Designing a minibinder against KWG leptospira

A phenylalanine sits on a strand in the middle of this site, with valines, prolines and a tyrosine nearby and aspartates toward the edges. The target is KWG leptospira, a protein from Clostridium, possibly represented here by a single domain. All structures and binding effects below are computed and await experimental testing.

Target sequence: MEKIYDNHESVVGYTENGVVFDSYNNIIGYVDDPVLMDCYGNPLGFVSNSVIYSVDGYPIAYFDGWNIRSVATGKRLGRVNSSWWGLLAAGLLLGWAFSGSGYGYGPSAGINVGAYGYIW

Starting binder, 64 residues: NLPELVKPMKKFFKWLLKKAKDKKTPASLRKSYIRHLKLIVKMFPNTKDKEFRKLIKEFLDFIQ

This is the structural model for those sequences.
């Protein structure tokens, strides 16, 4: 388990075994390097060279060490402590929070237990 | 622009193709992955990247 921190150092989620949770233990989505998925298993984006892209190829966020930063603003969105899988999970949880412009709609569209059982 | 996207999109294409061919993939997700694969093919109609051309050919053969 790796915790995900927002820009205020509050725990906003965590990841375990490629599953991404919010701080209320709801499944937000899934990561399968290099792809980030919603809770239905649909691709939302993918990662290359520490950049997170929408499925249409638009850069959304990037990794700066253990930090997640917005491409649009350069602002820090949050961080993890220790793992590549943590960075992918934080990218999923935080990367669409500032994409009100509609890059893939974000990861928390709903809970799909069928996708959970099939992906894992 | 597009030349810089070849490496990232090739990685995504490879993942999608693997999942679309996987017999364990649910039918609705397989359809979604194939739709994304088709969109990427349209984005890169004349790519000179040899591996990407090979992957595109593999995909087109798969859905034939």
């Amino acid at each position: 388990m790796e915790k995900i921190y927002d820009n205020h150092e509050s725990v906003v989620g965590y990841t375990e075994n490629g599953v991404v949770f919010d701080s209320y233990n709801n499944i937000i989505g899934y990561v399968d390097d290099p792809v980030l998925m919603d809770c239905y298993g649909n691709p939302l984006g993918f990662v290359s060279n520490s950049v997170i892209y929408s499925v249409d190829g638009y850069p959304i966020a990037y990794f700066d060490g253990w930090n997640i930063r917005s491409v649009a603003t350069g602002k820090r969105l949050g961080r993890v402590n220790s793992s590549w899988w943590g960075l992918l999970a934080a990218g999923l949880l935080l990367g669409w929070a500032f994409s009100g412009s509609g890059y893939g709609y974000g990861p928390s569209a709903g809970i799909n237990v069928g996708a959970y059982g099939y992906i894992w | 622009n597009l030349p810089e996207l070849v490496k990232p999109m090739k990685k995504f294409f490879k993942w999608l193709l693997k999942k679309a061919k996987d017999k364990k993939t649910p039918a609705s997700l397989r359809k979604s992955y194939i739709r994304h694969l088709k969109l990427i093919v349209k984005m890169f109609p004349n790519t000179k990247d040899k591996e990407f051309r090979k992957l595109i050919k593999e995909f087109l053969d798969f859905i034939q």

The binder meets the site with two helices. Each variant is built on the best design so far, called the template. Substituted residues always belong to the binder, and the partners they touch belong to the target.

The first variant changes Phe12 to Glu and Leu29 to Phe. Phe12, on the first helix, lies against the target's Val35, Pro43, Phe46 and Val55, while Leu29, on the second, rests on Gly41 and Asn42. For binding, the pair is predicted to be very harmful, and no reliable complex emerges. Burying a carboxylate among nonpolar side chains is probably costly, though Phe29 may contribute.

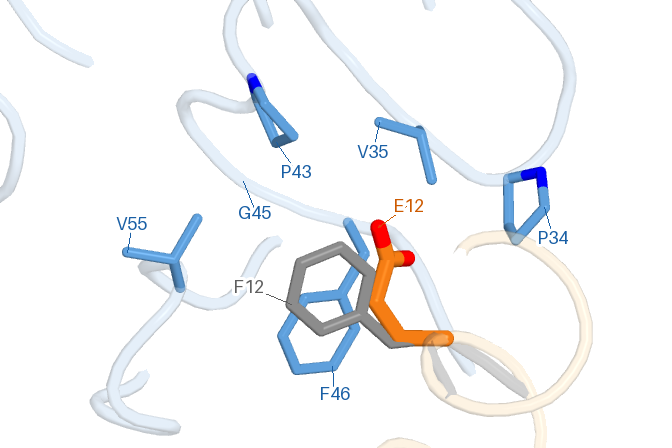
Phe12 to Glu, overlaid on the template's pose near target Val35, Pro43, Phe46 and Val55, with the old side chain gray, the new one orange and the target blue. Each close-up shows one of several predicted models, with close polar atoms joined by dashes; a bond that most other predictions lack is treated as absent in the text.

Next come Leu5 to Val, Phe12 to Ile and Pro26 to Thr. Leu5 touches the target's Tyr53 and Gly57, Phe12 covers its nonpolar patch, and Pro26 is in a loop without lasting contact. Computed binding is far weaker than the template's, with no dependable placement. Hydrophobicity alone may not suffice, since smaller, branched side chains fill space differently.

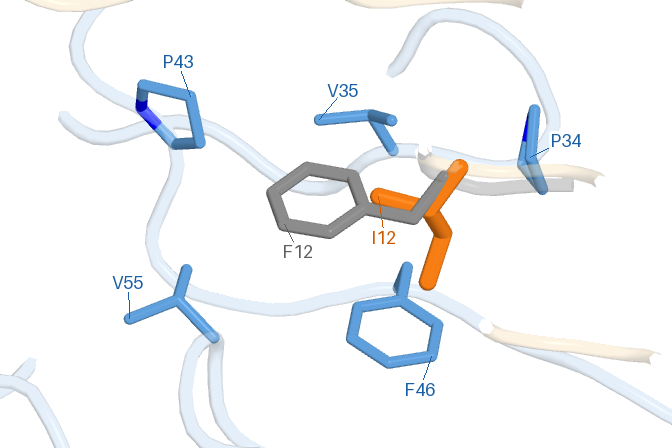
Phe12 to Ile, overlaid on the template's pose near target Val35, Pro43, Phe46 and Val55.

Pro8 to Asp and Tyr33 to Arg follow. Pro8 sits against the target's Phe46, Ser48 and Tyr53, while Tyr33 hydrogen-bonds to the Gly41 backbone and leans on Pro43. These substitutions are expected to weaken binding greatly. The docking becomes uncertain, plausibly because charges replace two rings that fit against the target.

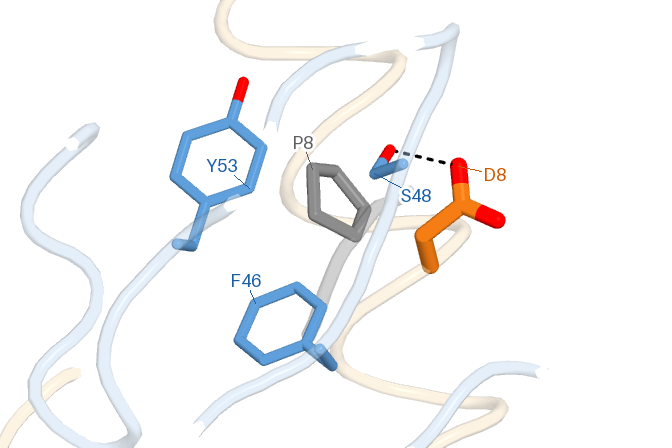
Pro8 to Asp, with target Phe46, Ser48 and Tyr53.

Another variant changes Met9 to Arg and Leu29 to Ile, residues that touch the target's Phe46 and Asp56, and Gly41 and Asn42, respectively. It performs far worse than the template in the prediction, finding no convincing pose. Arginine could in principle pair with Asp56, but may cover Phe46 poorly.

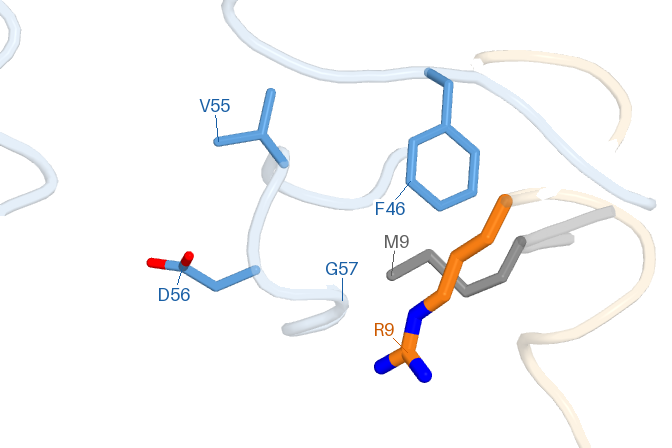
Met9 to Arg, with target Phe46, Val55, Asp56 and Gly57.

Lys23 to Glu and Pro26 to Lys both alter the loop between the helices, where neither original residue holds on to the target. The variant's modelled binding badly underperforms the template's, and its position is unresolved. Contacts do not explain this, although proline may help shape the loop.

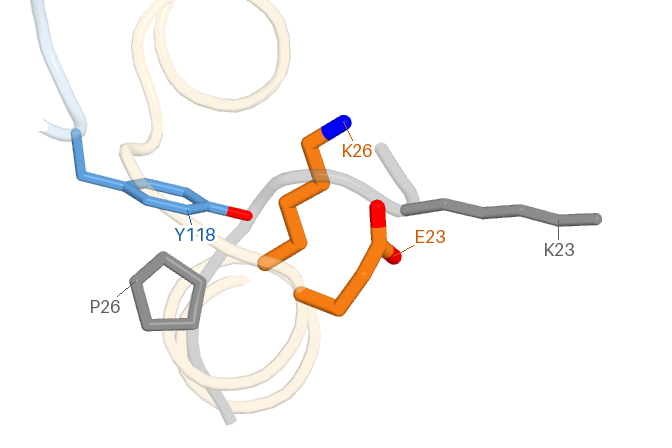
Pro26 to Lys and Lys23 to Glu, overlaid on the template's pose, with target Tyr118.

Lys7 to Glu on the first helix, Lys24 to Arg in the loop and Gln64 to Asn at the terminus also replace residues without steady partners. Predicted binding after these changes is improved, and all three enter the template. The new residues make no stable contacts either, leaving the gain unexplained.

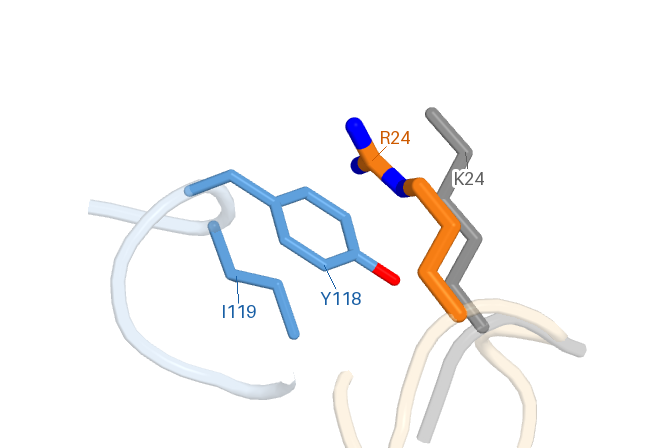
Lys24 to Arg, with target Tyr118 and Ile119.

On the second helix, Ser28 to His accompanies Leu29 to Asn. Ser28 has no regular partner, and Leu29 rests on the target's Gly41 and Asn42. For binding, the pair is computed to be beneficial, and both are kept. His28 grazes the target's Tyr40, and Asn29 hydrogen-bonds to that residue's backbone. An amide may suit this exposed loop, though the credit cannot be divided.

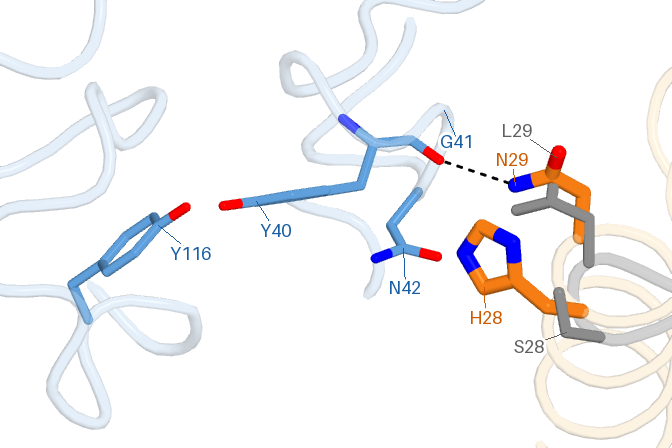
Leu29 to Asn and Ser28 to His, with target Tyr40, Gly41 and Asn42.

Now take Met9 to Phe with Ser32 to Asn. Met9 contacts the target's Phe46 and Asp56, and Ser32 hydrogen-bonds to Asn42. Modelled binding is stronger than the template's, so both carry forward. Phe9 keeps methionine's partners and adds Gly57, while Asn32 only brushes Asn42 and Pro43. The binder's Lys11 trades contact with Pro34 for a hydrogen bond to Ser48, and its Leu5 leaves Gly57. The broad ring plausibly covers this surface better, though it is not tested alone.

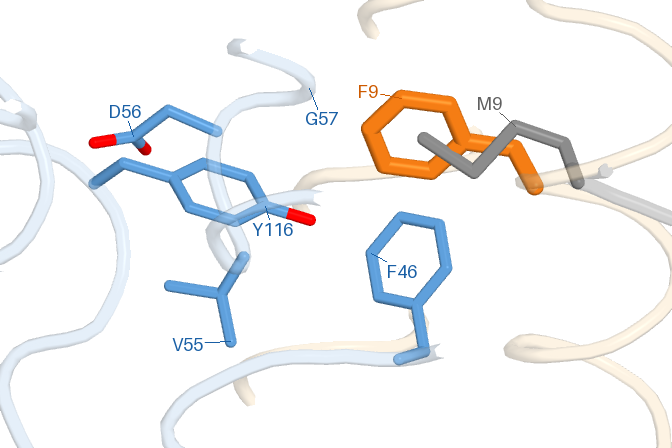
Met9 to Phe, with target Phe46, Val55, Asp56 and Gly57.

Phe12 to Glu returns, this time with His36 to Gln. Phe12 still covers its patch, and His36, on the second helix, shares the target's Pro43 and Val55 with it. The pair is expected to weaken binding severely, and no credible arrangement appears. Glu12 behaving alike in both combinations suggests that this patch rejects charge.

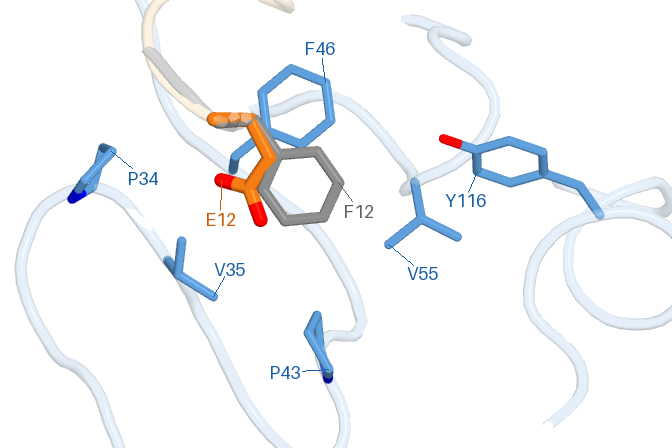
Phe12 to Glu, overlaid on the template's pose near target Val35, Pro43, Phe46 and Val55.

Lys18 to Arg on the first helix and Leu39 to Ala on the second replace residues lacking persistent contacts. The variant is predicted to perform on par with the template, which stays. Arg18 forms a salt bridge with the target's Asp32, and Ala39 remains unengaged. The bridge may add little because the binder's Trp15 and Lys19 already engage that aspartate.

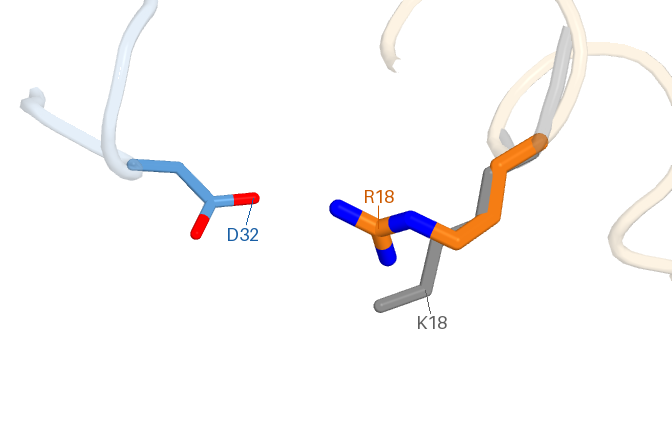
Lys18 to Arg, with target Asp32.

The next variant combines Glu7 to Gln, His36 to Arg and Ile40 to Arg. Glu7 now just grazes the target's Ser48, His36 lies on Pro43 and Val55, and Ile40 has no steady partner. Computed binding falls far below the template's. Arg40 gains a salt bridge to Asp56 and a hydrogen bond to the Val55 backbone, but Arg36 retains only Pro43, Gln7 disengages, and the binder's Lys11 loses its bond to Ser48. The new polar links apparently cannot offset the losses.

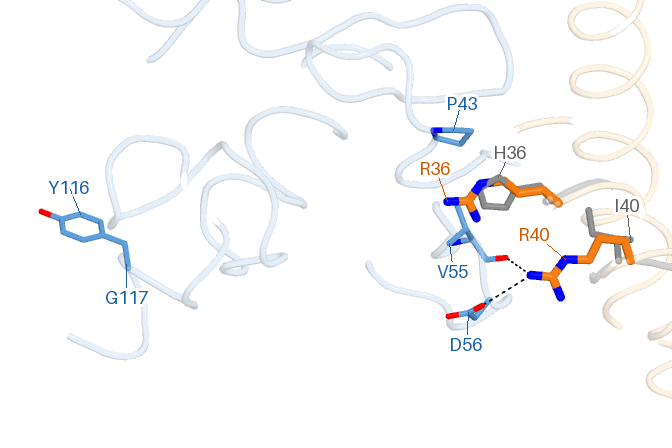
His36 to Arg and Ile40 to Arg, with target Pro43, Val55 and Asp56.

Consider Phe9 to Tyr, Leu16 to Val and Leu39 to Ile. Phe9 covers the target's Phe46, Asp56 and Gly57, Leu16 skims Pro43, and Leu39 is unengaged. Predicted binding is sharply reduced, without a trustworthy pose. Valine and isoleucine favor helices less than leucine does, which may unsettle the binder.

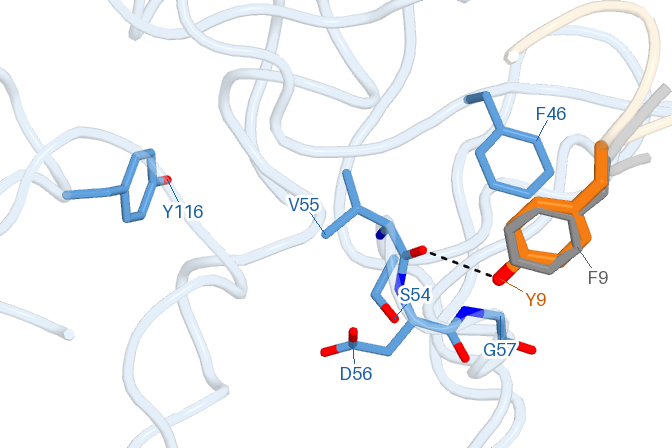
Phe9 to Tyr, with target Phe46, Val55, Asp56 and Gly57.

Phe9 to Met, Phe12 to Leu and His36 to Asp replace three rings that together cover the target's surface around Pro43, Phe46 and Val55. For binding, the set is modelled as very harmful. Met9 touches only Phe46, Leu12 loses Val35 and Pro43, and Asp36 scarcely reaches Pro43. The binder's Leu5 shifts from Tyr53 to Gly57, and its Lys11 releases Ser48. A new hydrogen bond from its Asn32 to Asn42 seems poor compensation for the thinner packing.

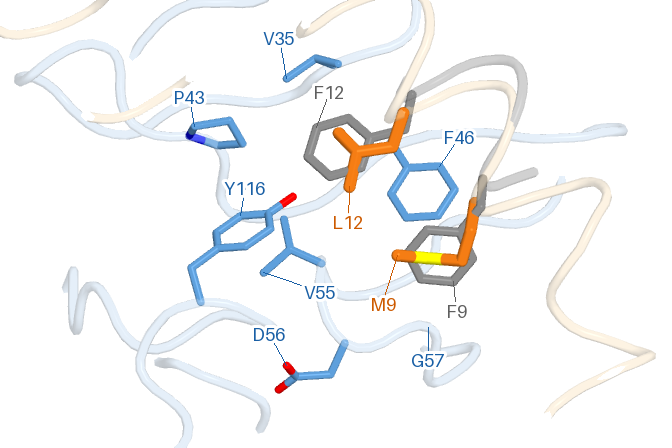
Phe12 to Leu and Phe9 to Met, with target Val35, Pro43, Phe46, Val55 and Asp56.

Phe12 to Met is then paired with Asn29 to Ala. Phe12 occupies the central patch, and Asn29 bonds to the target's Tyr40 backbone. Computed binding is much weaker than the template's, and the complex is poorly defined. Flexible methionine may be no match for a flat ring, and alanine's side chain cannot hydrogen-bond.

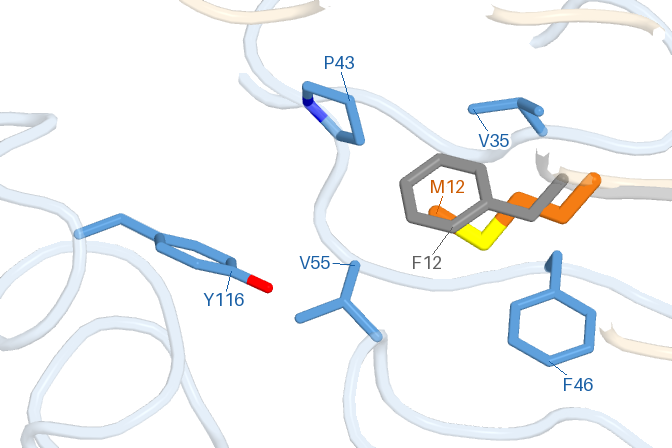
Phe12 to Met, with target Val35, Pro43, Phe46 and Val55.

Phe9 to Val, Lys11 to Phe and Leu16 to Phe all fall on the first helix. Phe9 lies over the target's Phe46, Asp56 and Gly57, Lys11 bonds to Ser48, and Leu16 lightly touches Pro43. The combination is expected to weaken binding drastically, with no assured docking. Valine probably lacks reach, Phe11 cannot make lysine's bond, and Phe16 may crowd its neighbors.

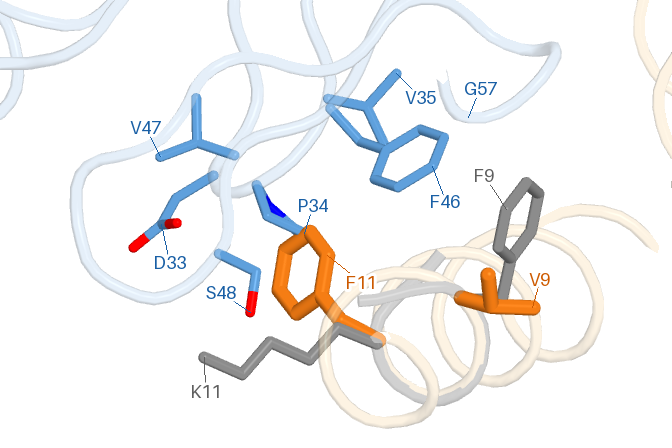
Lys11 to Phe and Phe9 to Val, overlaid on the template's pose near target Pro34, Phe46, Ser48 and Gly57.

Phe9 to Tyr also appears with Arg24 to Lys and Leu39 to Ala. Of the outgoing residues, only Phe9 holds the target, at Phe46, Asp56 and Gly57. The variant is predicted to perform about as well as the template, which is retained. Tyr9 packs against Phe46 and Gly57 and hydrogen-bonds to the backbones of Val55, Asp56 and Gly57, while Lys24 and Ala39 stay unengaged. Tyrosine thus seems acceptable, pointing to Val16 or Ile39 as the earlier Tyr9 variant's problem.

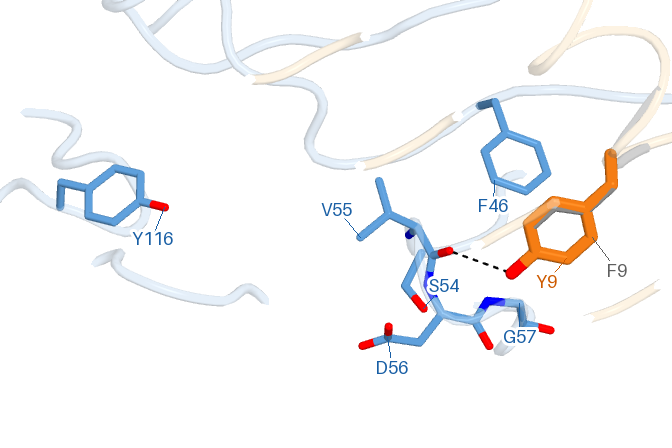
Phe9 to Tyr, with target Phe46, Val55, Asp56 and Gly57.

The best design overall carries Glu7, Phe9, Arg24, His28, Asn29, Asn32 and Asn64. Its modelled interface is confident, and its predicted binding is far better than the starting binder's.

Final sequence: NLPELVEPFKKFFKWLLKKAKDKRTPAHNRKNYIRHLKLIVKMFPNTKDKEFRKLIKEFLDFIN

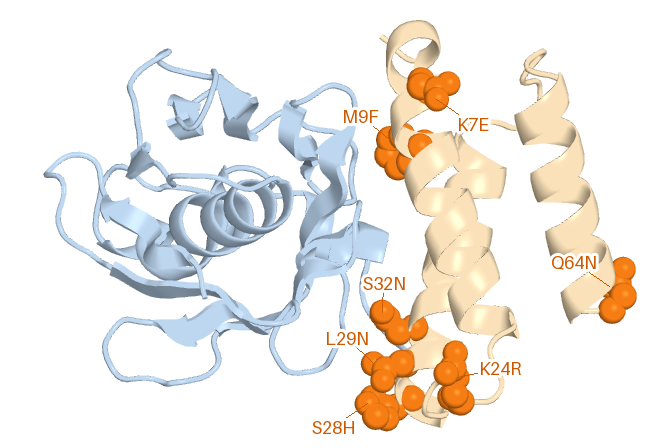
The final complex, with the target pale blue, the binder pale orange and side chains that differ from the start as orange spheres.

For this target, the predictions favor an aromatic center: binder Phe12 over the target's Val35, Pro43, Phe46 and Val55, and Phe or Tyr at binder position 9 beside Phe46 and Gly57. Leu5, Pro8, Tyr33 and His36 of the binder extend that packing. Its Trp15, never varied, lies against Pro34, Val35 and Met37 and hydrogen-bonds to Asp32, which also pairs with binder Lys19. At the rim, the favored design has hydrogen-bond donors, with Lys11 reaching the target's Ser48, and Asn29 and Tyr33 reaching the Tyr40 and Gly41 backbones.

Although every variant combines substitutions, the predictions argue against charges at binder positions 8, 9, 12, 33 and 36, against nonaromatic side chains at 9 and 12, and against casually replacing Leu16 or Pro26. They do not favor trading central packing for extra salt bridges.